# Reading an antibody interface on a HEPN domain-containing protein

The target is a HEPN domain-containing protein from Spirosomataceae, and the binder is an antibody Fv.

Target sequence: MLIAVEGWNSAANRLYYASFYMVVALMAQEGIKISSHSGAKQMLGQHYVNTGRLDSWVSKVYGRLFNARQDGDYGDFEQFEAQEILPLLEQTEQFIAAVRQLLPE

Starting design, heavy-chain and light-chain variable domains: VH: QVQLVESGAEVKKPGSSVKVSCKASGGLLQFSYISWVRQAPGQGPEWMGGIIVAFGMLKYAPKFQGRVTITADDFAGTVYMELSSLRSEDTAMYYCAKLHFFIYFDVVIVWGKGTTVTVSS VL: QSVLTQPPSVSAAPGQKVTISCSGSSSIIWGNYPSWYQQLPGTAPKLLIYDEDNRPSGIPDRFSGSKSGTSATLGITGLQTGDEADYYCGTMKQRGDLTEVFGGGTKLTVL

Co-folded model of the target and the binder:
């Protein structure tokens, strides 16, 4: 039984963490242990985007998800609405598909 | 390109229930809003409800509230729609559909192949 | 009850032009343009036009879309007999509501 998220800030967090675990998997292929969320973002850029192994749009999507997580964690003044998060569904799916092509399975 | 396939056609008696499945080929349903839409003969589409699988967020059309249940099996990549207390008026083509949300575009609906549910004595 | 209104039928001869309208009620919160779907006999609806006038790959440019106010229009030029179908507009009732709405459909006959 999957526990439903409460509201759009929690939805944004769920999208971010799905994407984060994909970045962790990519870095494991490089022998890199991720110790922070900022480190994951930096290593994705350094090893995959800046080298051309992934397109720059991948970095933009990850950055957007990264920022949505931070905003959702910190308070009522950063309340997301459906129209801000729903487009991230498509972008997250595309991000994960792109990363999966670089993983062995 | 995601293709959606519903389970096979069903013939049901009034008062019974039907459970239709929806599977994606070539993609995941996890990051999708999957809706259920039916179309009675000679009529336009009628939205029944939907689920954002990754969030467990459900929405039902008021007409079907209490009779329709939408669920998902994340691992199998399958969404289900169950319609209870069937009547002859429930005879229709039933479609699952994936909605795409875009910053600059209206919502776009990609339809499954559809399946017939016939309710007769 | 359809929130989007379409004429029930239109017809024109091969090679001619036809337009199909889709009008929203005052309860539609404008910000979502209807998409257009073609339903050939015995098949599922297929996306034809999105975001006012964009065509998916494989849709010929004789299909076009436009909007004005709370109304959207599908245009079809160079009509072919294979264009005989039902045409539907669809969208969300309002942004963020997740409620889908459809027109009642327009039957196109190519005479």
């Amino acid at each position: 039984m999957l526990i439903a998220v409460e509201g759009w800030n929690s939805a944004a967090n769920r999208l971010y963490y799905a994407s984060f675990y994909m970045v962790v998997a990519l870095m494991a292929q490089e022998g890199i242990k991720i110790s922070s969320h900022s480190g994951a973002k930096q290593m994705l850029g350094q090893h995959y985007v800046n080298t051309g192994r992934l397109d720059s749009w991948v970095s933009k999507v990850y950055g957007r998800l990264f920022n949505a997580r931070q905003d959702g964690d910190y308070g009522d003044f950063e309340q997301f609405e459906a129209q801000e998060i729903l487009p991230l569904l498509e972008q997250t799916e595309q991000f994960i598909a792109a990363v999966r092509q670089l993983l062995p399975e | 390109q995601v293709q959606l396939v519903e389970s096979g056609a069903e013939v049901k008696k009034p008062g019974s229930s039907v459970k239709v499945s929806c599977k994606a080929s070539g993609g995941l349903l996890q990051f999708s809003y999957i809706s259920w839409v039916r179309q009675a003969p000679g009529q336009g589409p009628e939205w029944m409800g939907g689920i954002i699988v990754a969030f467990g967020m459900l929405k039902y059309a008021p007409k079907f509230q209490g009779r329709v249940t939408i669920t998902a099996d994340d691992f199998a990549g399958t969404v289900y729609m169950e319609l209870s207390s069937l009547r002859s008026e429930d005879t229709a083509m039933y479609y699952c559909a994936k909605l795409h949300f875009f910053i600059y575009f209206d919502v776009v609906i990609v339809w499954g192949k559809g399946t017939t549910v016939t309710v007769s004595s | 009850q359809s929130v989007l209104t379409q004429p029930p039928s239109v017809s024109a001869a091969p090679g001619q032009k036809v337009t199909i309208s889709c009008s929203g009620s005052s309860s539609i919160i404008w910000g979502n343009y209807p998409s257009w779907y073609q339903q050939l006999p015995g098949t599922a609806p297929k996306l034809l036009i999105y975001d006012e006038d964009n065509r998916p790959s494989g849709i010929p440019d004789r299909f076009s879309g436009s909007k004005s106010g709370t109304s959207a229009t599908l245009g079809i030029t160079g009509l072919q007999t294979g264009d005989e179908a039902d045409y539907y507009c669809g969208t969300m009732k309002q942004r963020g509501d997740l409620t889908e709405v459809f027109g009642g459909g327009t039957k196109l006959t190519v005479l």

Everything below, structures and outcomes alike, is computed rather than measured: the calls on binding are predictions taken from a model's own scoring of the interface. Residues are numbered sequentially along each chain.

## The heavy-chain loops and light-chain Leu98

Give me a call on four heavy-chain swaps made together: Leu28→Asn, Ile52→Val, Phe55→Tyr and Phe101→Leu. Keep, cut, or indifferent? Leu28 only grazes the target's Glu93 and Arg100. Ile52 sits on Trp8 and Leu89, and Phe101 on Leu86. Phe55 is buried among Val5, Trp8, Ala11, Leu15, Ile85 and Leu89, with a backbone-to-backbone hydrogen bond to Val5.

Cut; predicted binding falls sharply. The model cannot settle on a placement, so there are no new contacts to read. Each swap makes a greasy side chain smaller or more polar, which may be the trouble, but the shares can't be separated.

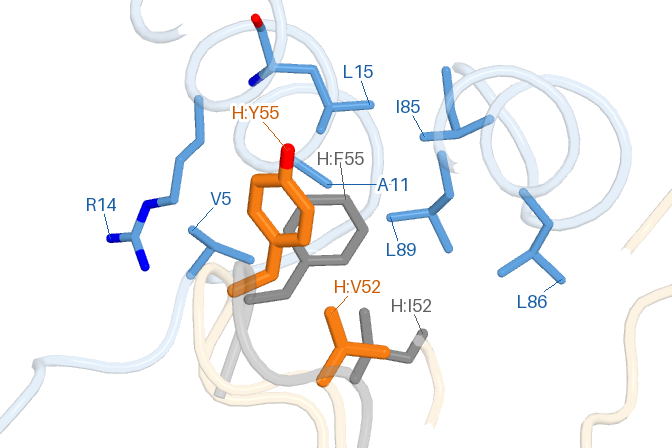
Heavy-chain Phe55→Tyr and Ile52→Val, old side chains gray and new ones orange, laid onto the earlier design's pose beside target residues (blue) including Val5, Leu15 and Leu89. The close-ups each come from a single predicted structure, whose polar contacts are dashed; the text goes by what most predictions agree on, which may be fewer bonds.

Is predicted binding to the target enhanced by the heavy-chain Ser32→Arg variant? In the baseline, Ser32 in CDR-H1 makes only light contact with the target's Glu93.

No, it is greatly diminished. An arginine near a glutamate sounds attractive, yet the model finds no placement it trusts. Perhaps the much larger side chain is hard to accommodate here; with no reliable contacts, that stays a guess.

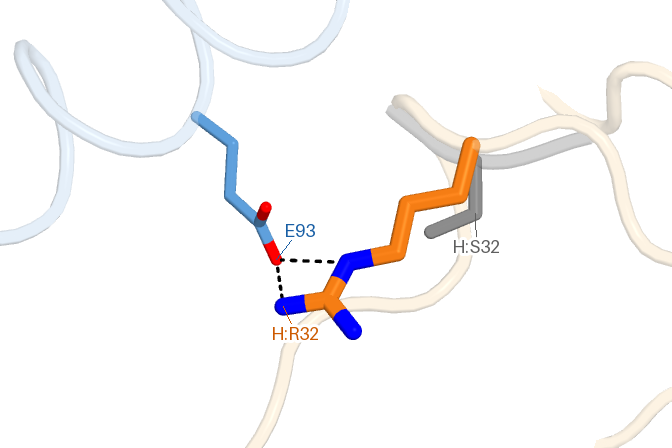
Heavy-chain Ser32→Arg beside the target's Glu93.

Before I put heavy-chain Leu28→Gln and Ile103→Pro on the order sheet, tell me: do they hurt binding to the target? Leu28 grazes Glu93 and Arg100, while Ile103, in CDR-H3, rests against Pro87.

No, the pair is predicted to help, and it becomes the baseline. Gln28 still brushes Glu93 but no longer Arg100, and Pro103 still rests on Pro87. Contacts this similar don't explain the gain, or say which swap earned it.

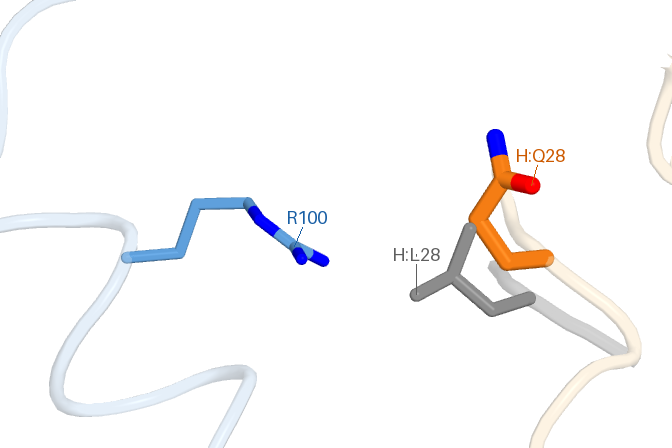
Heavy-chain Leu28→Gln beside the target's Arg100.

What's your call on heavy-chain Ser32→Asn with light-chain Leu98→Ile: keep, cut, or indifferent? Ser32 lightly touches Glu93; Leu98, in CDR-L3, packs against the target's Leu86.

Cut; predicted binding is far worse. Asn32 touches Glu93 as lightly as serine did. Ile98 leaves Leu86 for Trp8, which heavy-chain Ile52 now meets too. Contacts are traded rather than simply lost, so they don't account for so large a drop.

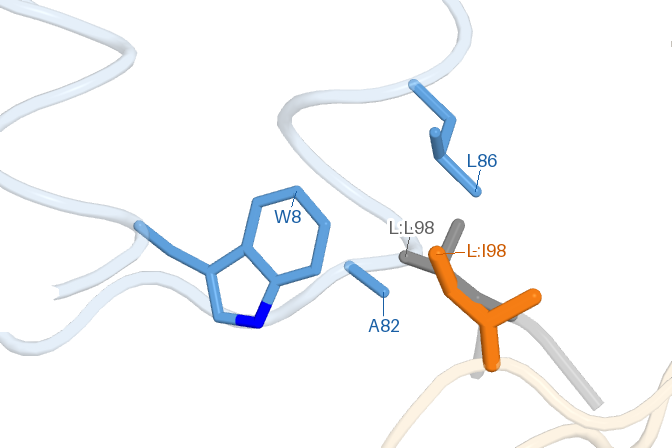
Light-chain Leu98→Ile, with the old binder laid onto the new pose, beside the target's Trp8, Ala82 and Leu86.

Would a candidate with heavy-chain Phe31→Trp, Phe101→Leu and Phe102→Met, plus light-chain Leu98→Gly, show enhanced binding? Phe31 packs among the target's Leu15, Ala18, Leu89, Thr92, Glu93 and Ile96. Phe101 and Leu98 both cover Leu86, and Phe102 just reaches Pro87.

No, predicted binding is much diminished, and the modelled complex is too uncertain to yield contacts. Glycine has no side chain with which to replace leucine's greasy cover, a plausible part of the loss, but four swaps arrived at once.

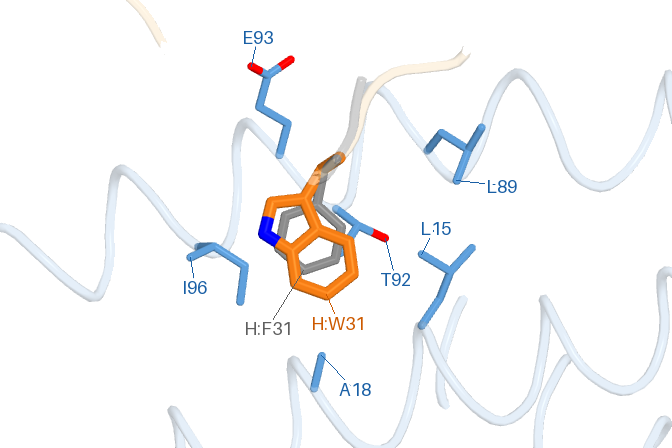
Heavy-chain Phe31→Trp beside target residues including Leu15, Glu93 and Ile96.

## CDR-H2 and its neighbours

Before heavy-chain Met57→Leu goes on the order sheet: does it hurt binding to the target? Met57 lies against the target's Trp8.

No, it's predicted to be essentially neutral, so the baseline keeps Met57. Leu57 also packs on Trp8, and heavy-chain Ser32 picks up a hydrogen bond to Glu93. Methionine and leucine are both greasy and similar in size, which probably explains the tie.

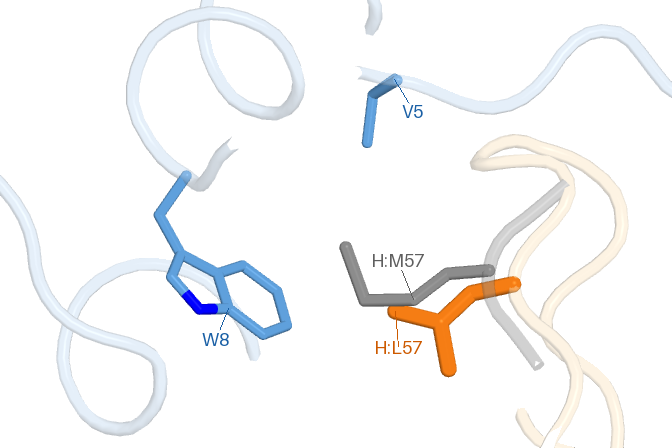
Heavy-chain Met57→Leu beside the target's Val5 and Trp8.

Heavy-chain Phe55→Val, alone this time: keep, cut, or indifferent? Phe55 still fills its place among Val5, Trp8, Ala11, Leu15, Ile85 and Leu89, with its backbone bonded to that of Val5.

Cut; binding is predicted to worsen. Val55 reaches only Ala11 and Leu15, and the Val5 bond is gone. The whole binder shifts: Phe31 loses Ala18, Ala54 loses its backbone hydrogen bond to Arg14, and Lys98 loses its salt bridge with Glu93. Valine is probably too small to fill phenylalanine's space.

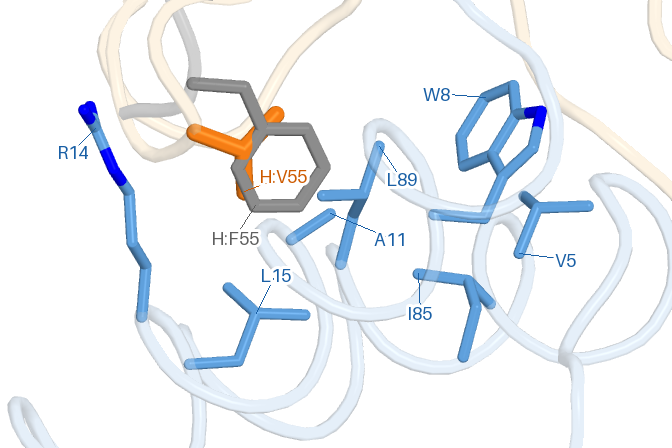
Heavy-chain Phe55→Val beside target residues including Val5, Trp8, Leu15 and Leu89.

Is predicted binding enhanced by the heavy-chain Phe101→Met variant? Phe101, in CDR-H3, packs on the target's Leu86.

No, it is strongly diminished, although Met101 still packs on Leu86. The listed contact doesn't explain the fall. Losing the aromatic ring may matter, since methionine is just as greasy in character but has no flat face.

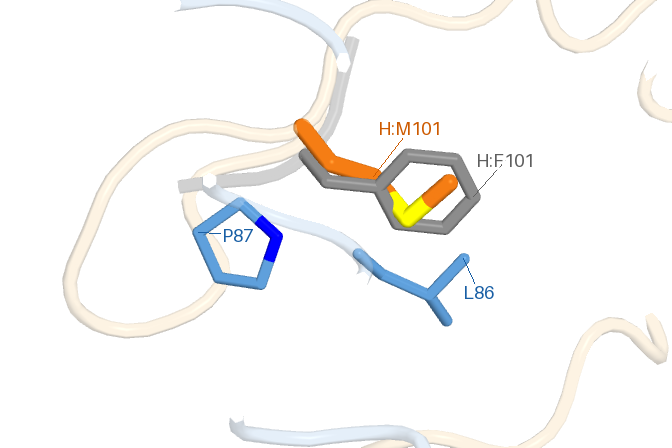
Heavy-chain Phe101→Met beside the target's Leu86 and Pro87.

Before I order heavy-chain Ala54→Phe, tell me: does it hurt binding to the target? Ala54 offers a backbone hydrogen bond to Arg14 and little else.

No, it is predicted to help, and Phe54 joins the baseline. The backbone bond stays, while the new ring packs on Leu2, Arg14, Leu15 and Ala18. In exchange, Phe31 gives up Ala18, and light-chain Leu98 moves from Leu86 to Trp8. The likely reason is size: a large greasy side chain covers surface that alanine left open.

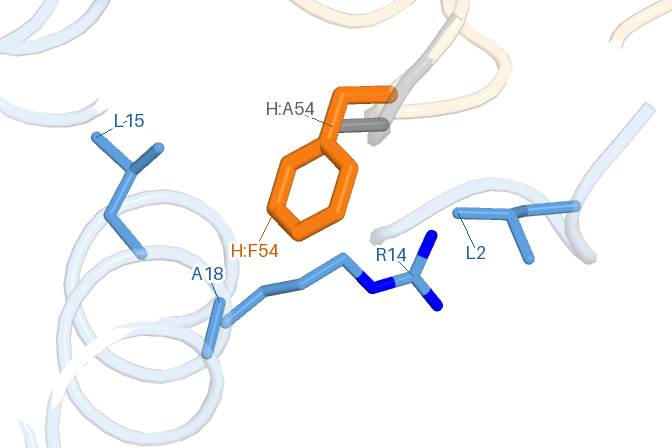
Heavy-chain Ala54→Phe beside the target's Leu2, Arg14, Leu15 and Ala18.

## CDR-H2 together with both CDR3 loops

Next, heavy-chain Phe54→Ile, Phe55→Leu and Phe105→Ser with light-chain Gly96→Glu: keep, cut, or indifferent? Phe54 and Phe55 hold the contacts just described, though Phe55 no longer packs on Ile85. Phe105 packs on the target's Gln83, and Gly96 grazes Trp8, Ala82 and Gln83.

Cut; predicted binding worsens. Ile54 keeps only Leu15. Leu55 retains its Val5 bond and packs on Val5, Ala11, Arg14 and Leu15, with a backbone bond to Arg14. Ser105 touches nothing steadily. Glu96 gains hydrogen bonds to Trp8 and the backbone of Ala82, but sits near the target's Glu81, a like charge. Light-chain Arg95 gains Gln83 and Leu86; Phe101 loses Pro87. Lost aromatic cover and that repulsion may both contribute, in unknown shares.

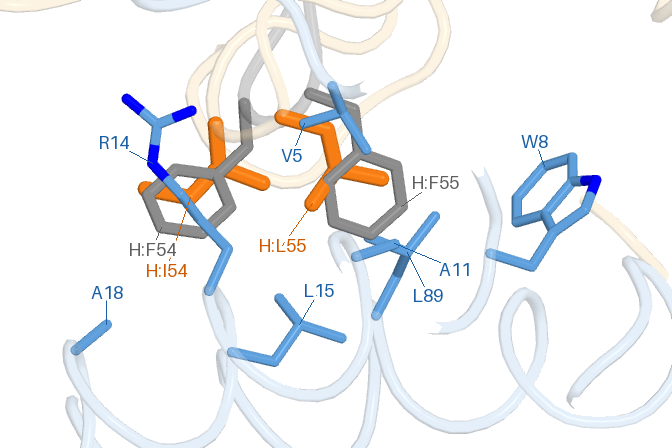
Heavy-chain Phe55→Leu and Phe54→Ile beside target residues including Val5, Arg14, Leu15 and Ala18.

Does a candidate carrying heavy-chain Phe55→Pro, Leu58→Asn and Phe102→Leu with light-chain Gly96→Ala bind better? Phe55 is the buried residue again; Leu58 has no steady contact, Phe102 grazes Pro87, and Gly96 brushes Trp8, Ala82 and Gln83.

No, predicted binding is far weaker. Pro55 packs only on Ala11 and Arg14, exchanging its Val5 backbone bond for one to Arg14, while Phe54 loses its own. Asn58 and Leu102 make no steady contact, and Ala96 merely grazes Ile3, Trp8 and Ala82. Phe101 loses Pro87, though light-chain Leu98 regains Leu86. Proline's smaller side chain probably leaves the pocket underfilled, but it did not act alone.

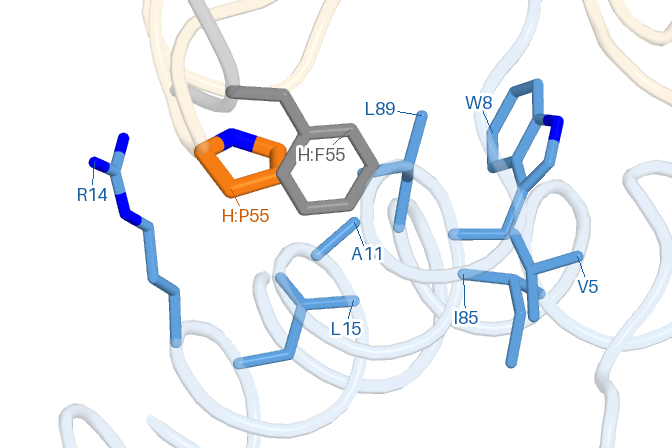
Heavy-chain Phe55→Pro beside target residues including Val5, Trp8, Arg14 and Leu89.

Heavy-chain His100→Ser is up for the order sheet: does it hurt binding to the target? His100 hydrogen-bonds to the target's Glu90.

Yes, binding is predicted to suffer, even though Ser100 also hydrogen-bonds to Glu90. The contact list doesn't explain the loss; serine's smaller size, and its inability to carry a positive charge beside a glutamate, are possible reasons.

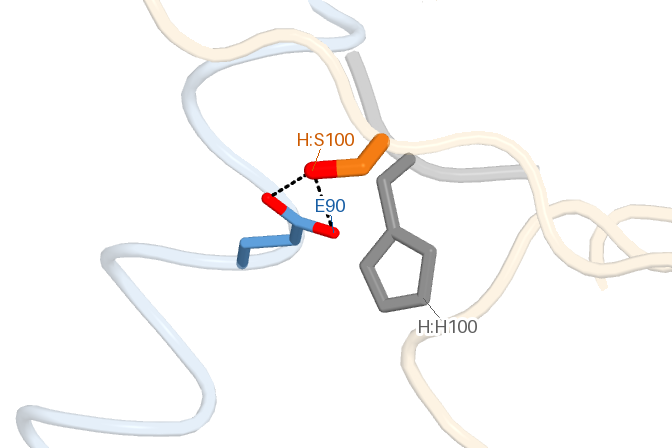
Heavy-chain His100→Ser beside the target's Glu90.

## CDR-L3, and back to Phe31 and Phe54

Your call on heavy-chain Val53→Gln and Val108→Phe with light-chain Gly31→Lys and Arg95→Met? Val53 grazes the target's Leu2; the other three have no steady contact.

Keep; predicted binding improves, and all four enter the baseline. Met95 now packs on Ala82, Gln83 and Leu86, and light-chain Leu98 returns from Trp8 to Leu86. Gln53 grazes Met1 and Leu2, while Phe108 and Lys31 still touch nothing steadily. Phe31 loses Thr92, and Met57 loses a contact with Val5. Met95's new greasy contact is a likely contributor, though it was not tested alone.

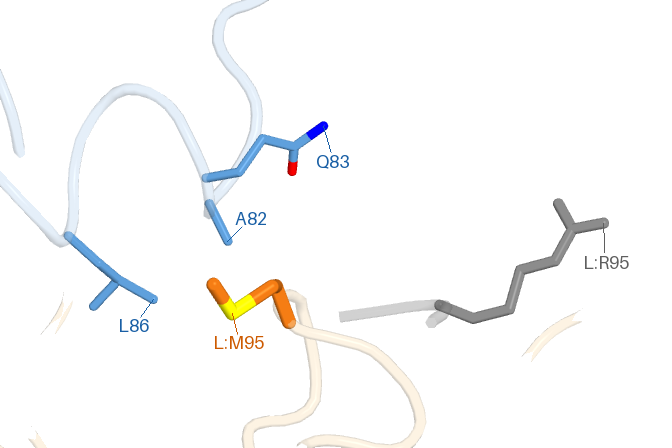
Light-chain Arg95→Met, with the old binder laid onto the new pose, beside the target's Ala82, Gln83 and Leu86.

Is binding enhanced by heavy-chain Ile52→Val plus light-chain Gly96→Leu? Ile52 packs on the target's Leu89, and Gly96 brushes Trp8 and Ala82.

No, it is predicted to be far poorer, with no dependable placement to inspect. Leucine adds bulk where glycine had none, and valine is a little smaller than isoleucine; either could matter.

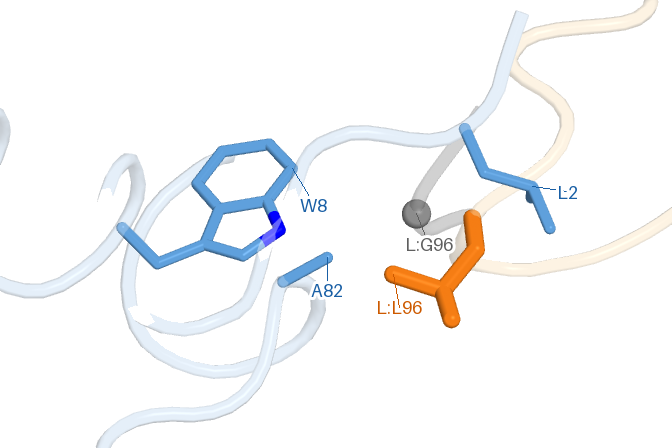
Light-chain Gly96→Leu beside the target's Leu2, Trp8 and Ala82.

Before ordering heavy-chain Phe31→Lys, Pro103→Asp and Phe105→Ile with light-chain Gly96→Thr, tell me: do they hurt binding? Phe31 packs on Leu15, Glu93 and Ile96, Pro103 on Pro87, and Phe105 on Gln83. Gly96 still only grazes Trp8 and Ala82.

Yes, predicted binding suffers badly, and the model commits to no pose. Lysine might look suited to Glu93, but it also replaces a ring beside greasy Leu15 and Ile96. That could be costly, as could the new charge at 103; the group can't be untangled.

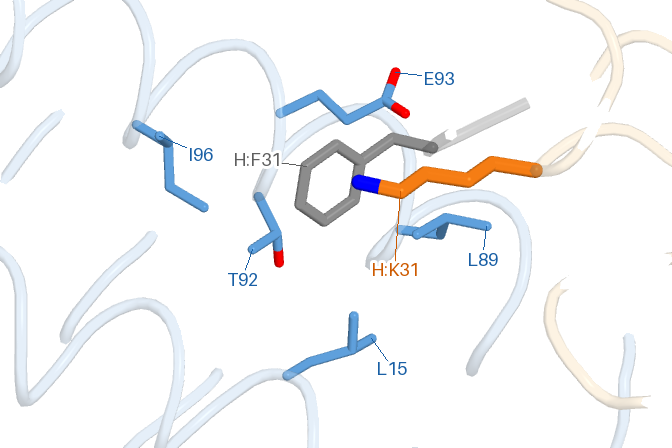
Heavy-chain Phe31→Lys beside target residues including Leu15, Glu93 and Ile96.

And heavy-chain Phe54→Tyr: keep, cut, or indifferent? Phe54 packs on Leu2, Arg14, Leu15 and Ala18 and keeps its backbone bond to Arg14.

Cut; binding is predicted to worsen. Tyr54 retains every one of those contacts, so they don't reveal the cause. The added polar hydroxyl may be unwelcome in mostly greasy surroundings.

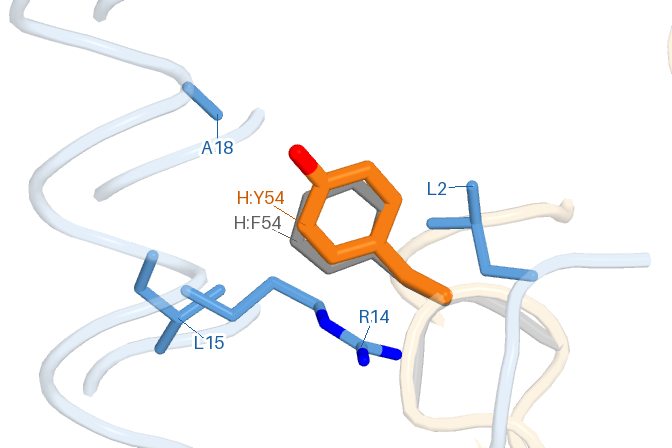
Heavy-chain Phe54→Tyr beside the target's Leu2, Arg14, Leu15 and Ala18.

## The best candidate and what this target wants

The overall best is the baseline as it now stands: heavy-chain Gln28, Gln53, Phe54, Pro103 and Phe108, with light-chain Lys31 and Met95. It is predicted to bind far better than the start.

Final design, heavy-chain and light-chain variable domains: VH: QVQLVESGAEVKKPGSSVKVSCKASGGQLQFSYISWVRQAPGQGPEWMGGIIQFFGMLKYAPKFQGRVTITADDFAGTVYMELSSLRSEDTAMYYCAKLHFFPYFDVFIVWGKGTTVTVSS VL: QSVLTQPPSVSAAPGQKVTISCSGSSSIIWKNYPSWYQQLPGTAPKLLIYDEDNRPSGIPDRFSGSKSGTSATLGITGLQTGDEADYYCGTMKQMGDLTEVFGGGTKLTVL

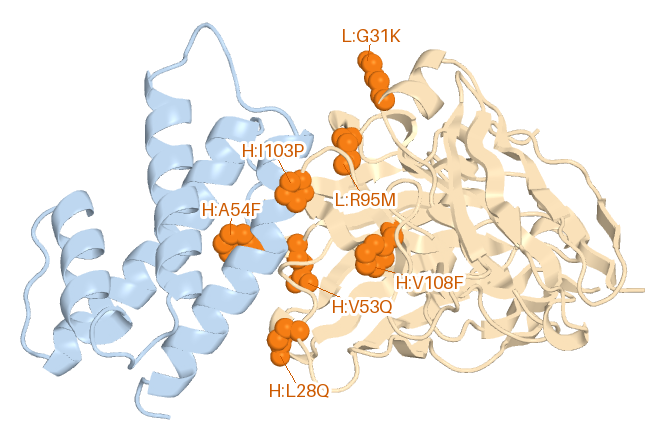
The whole final complex, target pale blue and binder pale orange, with side chains that differ from the start as orange spheres.

The predictions favor a greasy, largely aromatic heavy-chain surface. Phe55 fills the pocket around Val5, Trp8 and Leu15; valine alone does worse there, and tyrosine, leucine and proline appear only in losing groups. At 54, phenylalanine beats both alanine and tyrosine in single swaps. Phe101 should stay aromatic over Leu86: methionine alone is far worse. Position 57 needs only a greasy side chain on Trp8, and methionine or leucine will do.

Keep His100 near Glu90, since a hydrogen bond alone did not rescue serine. Avoid arginine at heavy-chain 32, despite nearby Glu93.

Other lessons are softer, because the swaps came in groups. Phe31 and Ile52 look worth keeping. Light-chain Met95 and heavy-chain Pro103 look promising. Light-chain Gly96 is best left alone for now: every replacement sat in a losing group, and a negative charge there lies close to Glu81.